Biochemist: The target is a bacterial hydrogenase maturation protease, with this sequence: MILIIGLGHPLRRDDAVGLWVASRLSNTGDLKVVGAQDLTPELIPQVAVADLVIFVDSRVGSGPVRWEQIRPGERPALTHAFTPRGLLAWAEHLFGRAPEAWLVTVPARDLSLGEGLSPRTRRAAEALVGRLRAYLGGRESP

The starting design is a 65-residue minibinder: SSPEDHIIFEIYKAAVESGDKELQIKMLKLLIKVLEKSAKENPKLKEQFLKMKAVAEEDLAKVQQ

Structural biologist: All the structures and binding outcomes we discuss are computed, not measured.

Biochemist: Is it true that changing the binder's Phe9 to Leu and Gln48 to Gly would leave binding unaffected?

Structural biologist: No, predicted binding drops sharply, so the starting design remains our reference, the best so far. There, Phe9 rests against the target's Leu78, Ala81 and Phe82, while Gln48 hydrogen-bonds to the target backbone at Pro41 and touches Ile44 and Leu94. The variant has no reliable pose, but both side chains shrink, and glycine may destabilize the third helix.

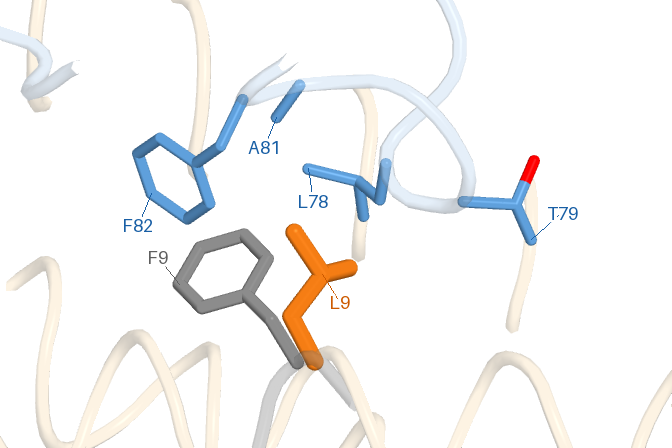
Phe9 to Leu, overlaid on the reference pose near target Leu78, Ala81 and Phe82, with the old side chain gray, the new one orange and target residues blue. Throughout, dashed lines are the polar contacts of just the one model drawn; the text follows the consensus of the predictions, so the two can differ.

Biochemist: I'm worried that Asp5 to Ile with Gln48 to Glu might wreck binding. Should I be?

Structural biologist: Binding is predicted to worsen, yes. Asp5 has no stable contact to lose, and the new contacts are uncertain. Glutamate may be uncomfortable carrying a charge beside the target's nonpolar Ile44 and Leu94.

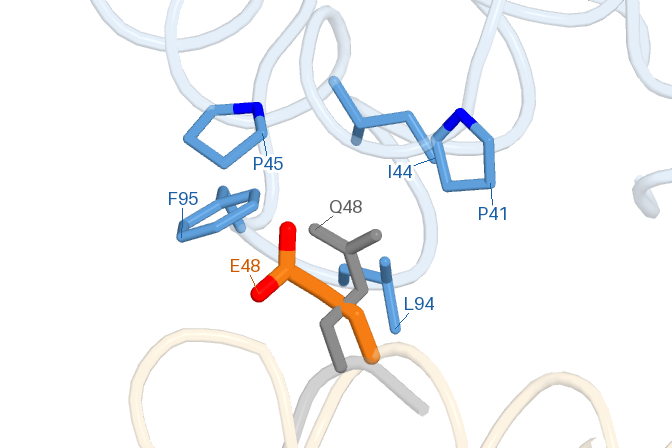
Gln48 to Glu, near target Pro41, Ile44 and Leu94.

Biochemist: Is a design with Phe9 to Trp, Met52 to Ile and Asp59 to Leu predicted to improve on the reference?

Structural biologist: No, it is a long step backward, with no dependable pose. In the reference, Met52 lies against target Trp90, and Asp59 grazes target Arg75 and Leu78. Tryptophan might crowd the space Phe9 occupies, and isoleucine lacks methionine's flexible reach, but their effects can't be separated.

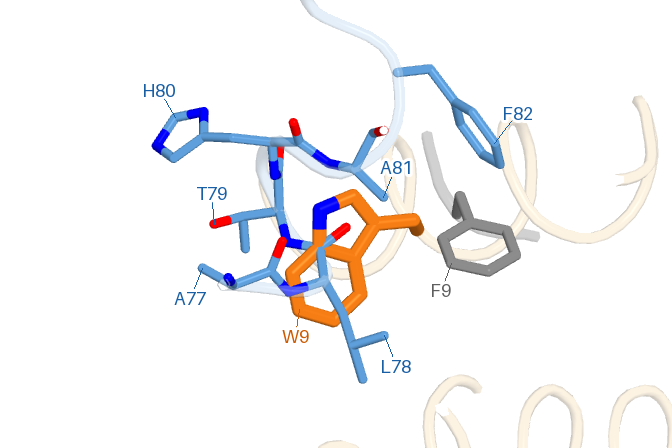
Phe9 to Trp, overlaid on the reference pose beside target Ala77 through Phe82.

Biochemist: Would Phe9 to Leu with Asp59 to Met bind any differently from the reference?

Structural biologist: Yes, far more weakly, by prediction. It gives up an aromatic ring beside target Phe82 and a negative charge near target Arg75. Either could matter, and without a trustworthy pose I can't say which.

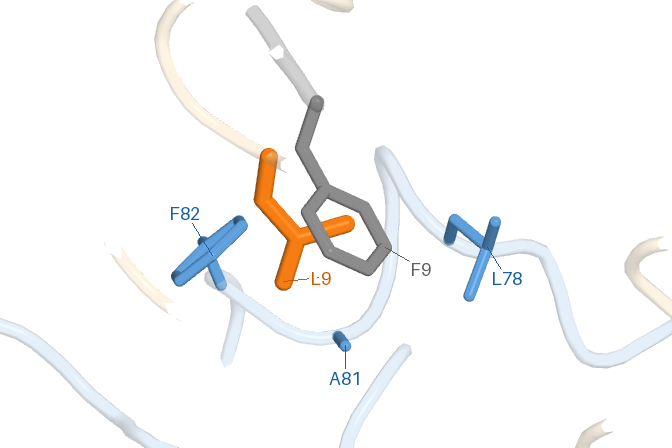
Phe9 to Leu, with target Leu78, Ala81 and Phe82.

Biochemist: Are Leu28 to Phe and Leu45 to Ile predicted to strengthen or weaken binding?

Structural biologist: To weaken it greatly. The binder's Leu28, in the second helix, only brushes target Leu78, while its loop residue Leu45 meets target Glu42 and Pro45. The new shapes might disturb the binder's own packing, though the variant can't be placed with confidence.

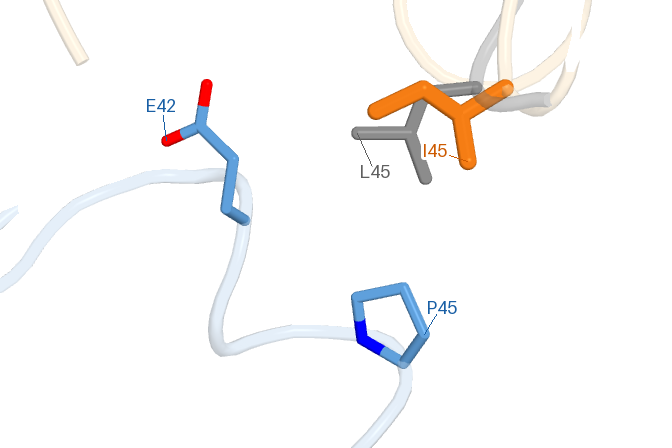
Leu45 to Ile, overlaid on the reference pose near target Glu42 and Pro45.

Biochemist: Would you expect His6 to Tyr, Glu10 to Lys and Val55 to Phe to loosen the binder's hold?

Structural biologist: Yes, the modelled hold loosens. In the reference, His6 touches target Phe82, Val55 touches target Trp90, and Glu10 has no regular partner. Phenylalanine may be too bulky at position 55, but the pose is unresolved and the cause isn't isolated.

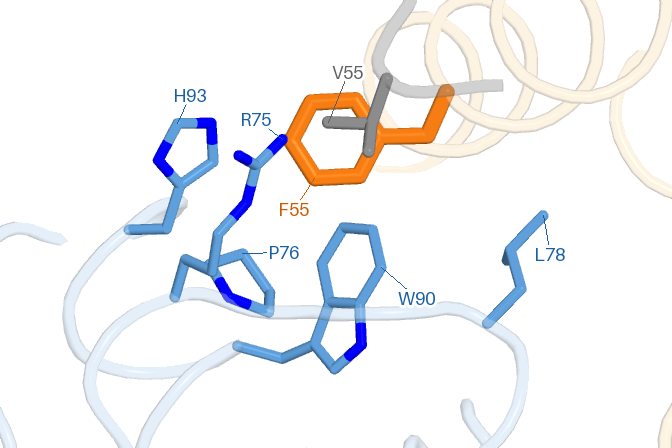
Val55 to Phe, near target Leu78, Trp90 and His93.

Biochemist: Would Val55 to Tyr and Glu58 to Tyr leave binding as it is?

Structural biologist: No, computed binding falls steeply, and no clear pose emerges. Glu58 has no consistent target contact in the reference. Replacing compact Val55 again puts a large ring near target Trp90, so crowding is plausible.

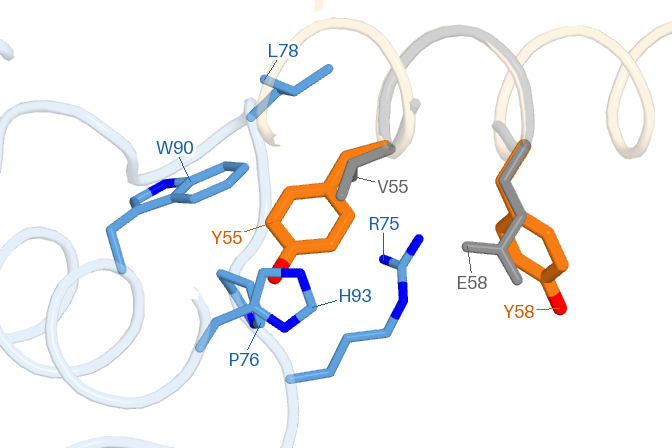
Val55 to Tyr and Glu58 to Tyr, overlaid on the reference pose near target Arg75, Trp90 and His93.

Biochemist: Should I worry that Glu10 to Lys and Gln48 to Leu might spoil binding?

Structural biologist: No, they are predicted to enhance it, and this design becomes the reference. Leu48 gives up glutamine's hydrogen bond but nestles against the target's Pro41, Ile44 and Leu94, and binder Met52 gains contact with target Leu78. Lys10 finds no steady partner, which suggests that nonpolar packing helps, though neither substitution appears alone.

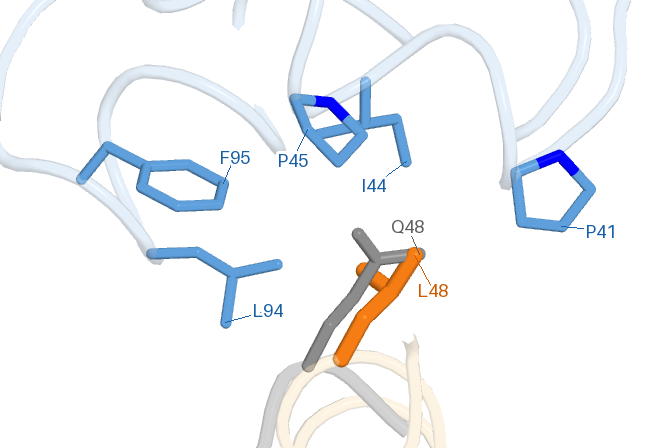
Gln48 to Leu, with target Pro41, Ile44 and Leu94.

Biochemist: Do Ser2 to Phe, Phe9 to Leu and Leu48 to Gln improve on that reference?

Structural biologist: Yes, predicted binding improves, and all three carry forward. Ser2 has no lasting contact, whereas Phe2 covers the target's Pro41, Glu42 and Pro45. Leu9 keeps the contacts with target Leu78 and Phe82. The pose shifts, so Gln48 now hydrogen-bonds to the backbone of target Leu94 and touches Phe95.

Binder His6 reaches target Pro41 as binder Phe49 leaves it, and Lys10 forms a salt bridge with target Asp38. Leucine is evidently acceptable at position 9 in this setting, perhaps because the first helix has new support.

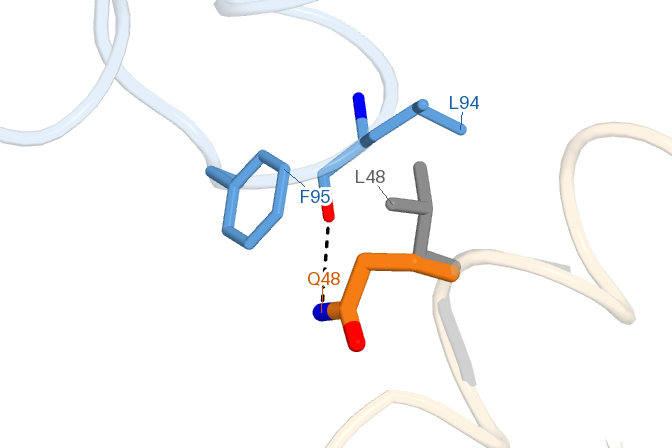
Leu48 to Gln, with the old binder overlaid on the new pose beside target Leu94 and Phe95.

Biochemist: Would Lys10 to Leu, Gln48 to Val and Met52 to Phe make any difference to binding?

Structural biologist: Yes, it is expected to be much weaker. Leu10 loses the salt bridge to target Asp38, and Val48 touches target Leu94 without the hydrogen bond. Phe52 reaches the target's Ile44, Ala81, Phe82 and Trp90, but the pose shifts and binder Phe2 loses target Glu42 and Pro45. Broader packing at one position seems not to repay the losses elsewhere.

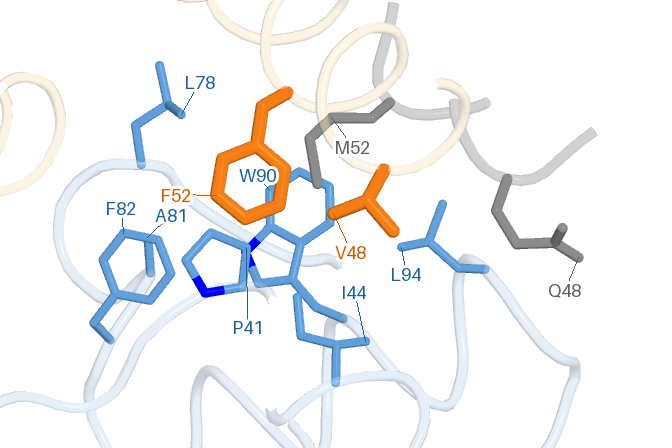
Met52 to Phe and Gln48 to Val, among target Ile44, Phe82, Trp90 and Leu94.

Biochemist: Do Leu9 to Arg and Val16 to Leu strengthen or weaken binding?

Structural biologist: They are predicted to weaken it severely. Leu9 sits against target Leu78 and Phe82, and Val16 against target Thr79. There is no reliable new pose, but burying arginine's charge in that oily patch would probably be costly.

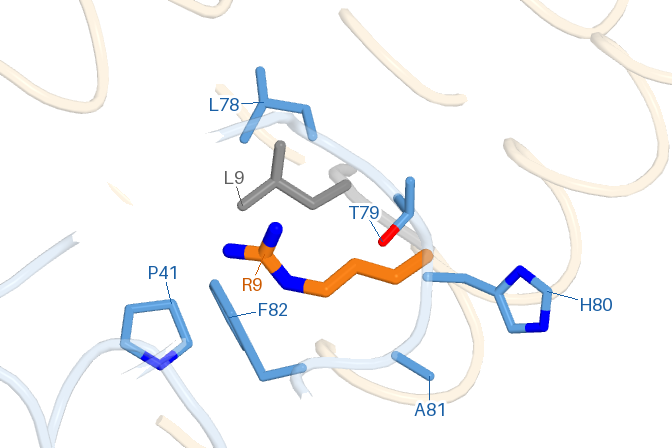
Leu9 to Arg, near target Leu78, Thr79 and Phe82.

Biochemist: Would Phe2 to His, His6 to Ser and Lys51 to His loosen the hold?

Structural biologist: Yes, the predicted hold is far looser. In the reference, Phe2 and His6 both meet target Pro41, His6 also touches target Thr40 and Phe82, and Lys51 lies along target Leu94. A more polar ring at 2 and a short side chain at 6 could erode that packing, although the new arrangement is uncertain.

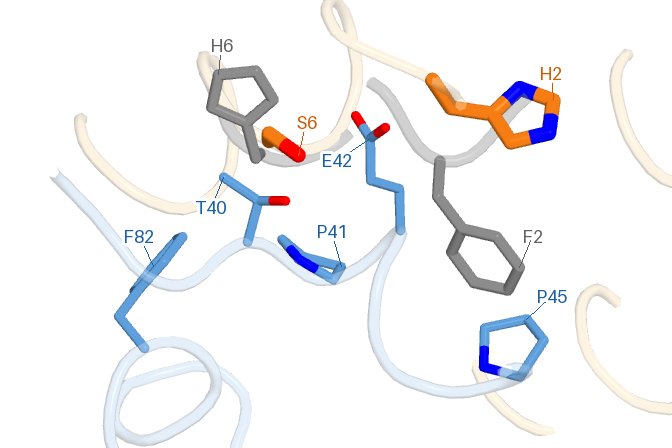
Phe2 to His and His6 to Ser, overlaid on the reference pose near target Pro41, Glu42 and Phe82.

Biochemist: Is binding unaffected by Phe2 to Val, His6 to Leu and Lys51 to His?

Structural biologist: No, predicted binding again drops a long way, without a convincing pose. Both rings around target Pro41 become aliphatic side chains, so shape may matter as well as hydrophobicity. But this design shares Lys51 to His with the previous one, and that could account for both losses.

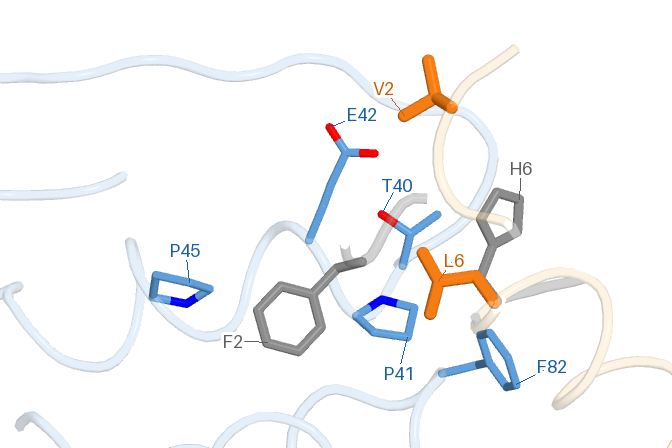
Phe2 to Val and His6 to Leu, overlaid on the reference pose near target Pro41, Glu42 and Phe82.

Biochemist: Is there reason to worry about Gln48 to Tyr with Val55 to Arg?

Structural biologist: Yes, binding is predicted to worsen greatly. Tyrosine may be unable to reproduce Gln48's hydrogen bond to target Leu94, and arginine puts a long, charged side chain where valine meets target Trp90. Both are inferences from the reference, since the variant's placement is unclear.

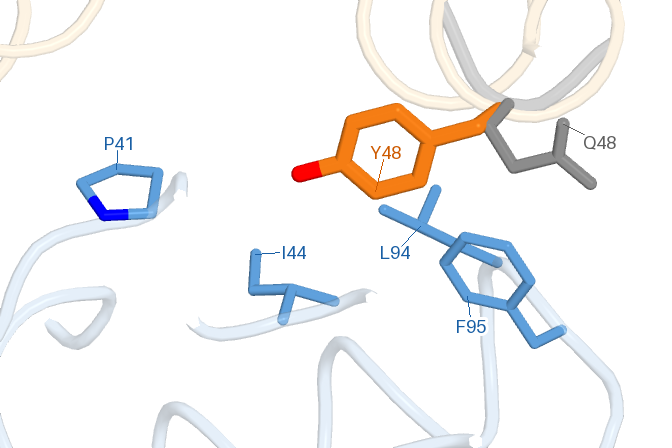
Gln48 to Tyr, overlaid on the reference pose near target Ile44, Leu94 and Phe95.

Biochemist: Is Asp5 to Ile with His6 to Tyr an improvement on the reference?

Structural biologist: Yes, a predicted improvement, and it becomes the new reference. Ile5 reaches target Pro41, where aspartate makes no steady contact. Tyr6 keeps histidine's contacts with target Thr40, Pro41 and Phe82, and adds packing and a hydrogen bond to Asp38. These gains apparently outweigh Lys10 losing target Asp38 and Phe82, and Phe2 losing target Pro45. Each substitution also appears in an earlier design that fares worse, so the accompanying residues matter.

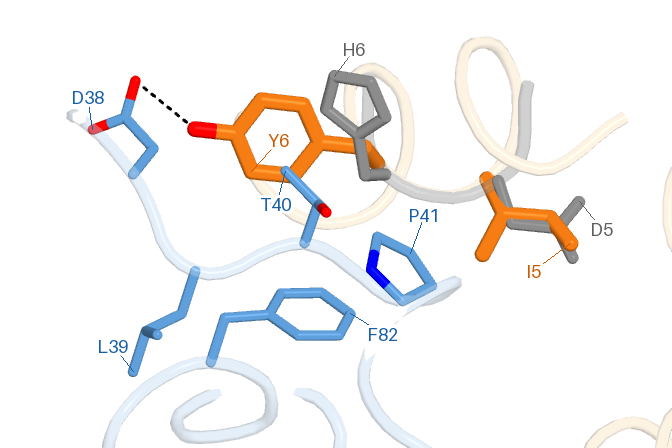
His6 to Tyr and Asp5 to Ile, with target Asp38, Thr40, Pro41 and Phe82.

Biochemist: Would a design with Phe2 to Ile, Lys51 to Met and Val55 to Trp bind any differently?

Structural biologist: Yes, much more weakly in the prediction. Ile2 only skims target Pro41 and Glu42, which phenylalanine covers. Met51 touches target Trp90, His93 and Leu94 but lacks lysine's hydrogen bond to the Leu94 backbone. Trp55 keeps target Trp90 while trading Leu78 and His93 for Arg75 and Pro76. The binder's Ile5, Tyr6 and Leu31 each lose a contact too, suggesting a poorer fit overall.

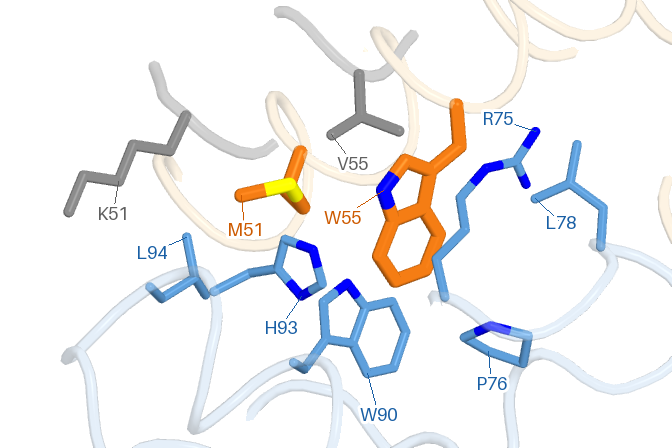
Val55 to Trp and Lys51 to Met, near target Arg75, Trp90, His93 and Leu94.

Biochemist: Which way do Lys13 to Leu and Gln48 to Arg move binding?

Structural biologist: They are predicted to weaken it substantially, and the binder adopts a different pose. Position 13 leaves target Thr79 for Leu78, Trp90 and Leu94. Arg48 leaves target Leu94 and Phe95 for target Val49, forming a salt bridge with target Asp51 but approaching the like charge of target Arg97. The new contacts seem a poor exchange for the old ones.

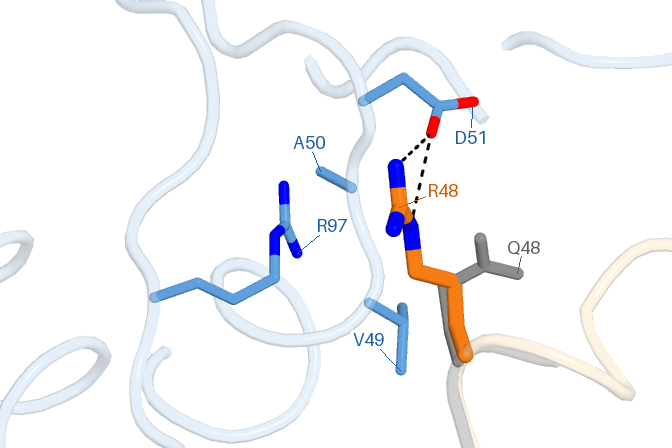
Gln48 to Arg, with the old binder overlaid on the new pose near target Val49, Asp51 and Arg97.

Biochemist: Which design is best overall?

Structural biologist: The one carrying Ser2 to Phe, Asp5 to Ile, His6 to Tyr, Phe9 to Leu and Glu10 to Lys. It has a confidently modelled interface and is predicted to bind far better than the start. Its sequence is: SFPEIYIILKIYKAAVESGDKELQIKMLKLLIKVLEKSAKENPKLKEQFLKMKAVAEEDLAKVQQ

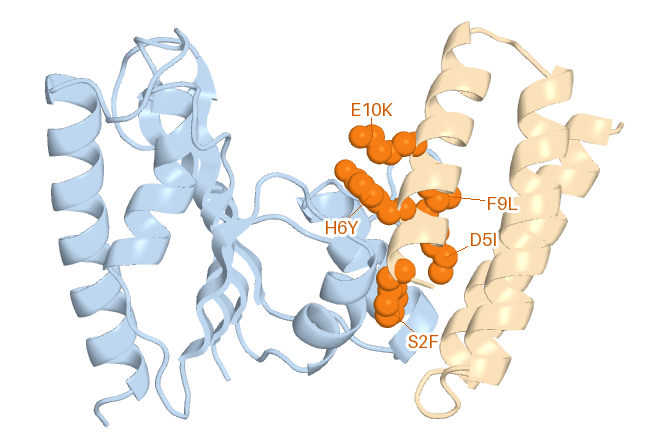
The whole final complex, with the target pale blue, the binder pale orange and side chains that differ from the start as orange spheres.

Biochemist: So what does this target want from a binder?

Structural biologist: The predictions favor a first helix that covers target Pro41, with aromatic Phe2, nonpolar Ile5 and a Tyr6 that also hydrogen-bonds to target Asp38. Further along, hydrophobic Leu9 meets target Leu78 and Phe82, while Tyr12, Lys13 and Val16 gather around target Thr79.

On the third helix, they favor Gln48 and Lys51 as hydrogen-bond donors to the backbone of target Leu94, though leucine also suits position 48 in the earlier pose. Flexible Met52 and compact Val55 lie against target Trp90, and acidic Glu58 and Asp59 pair with target Arg75.

They disfavor designs with large residues at 55, arginine or tryptophan at 9, replacements for Phe2 or Met52, or glycine, valine, tyrosine or a charge at 48. Those substitutions all come in combinations, so each is a caution rather than a rule.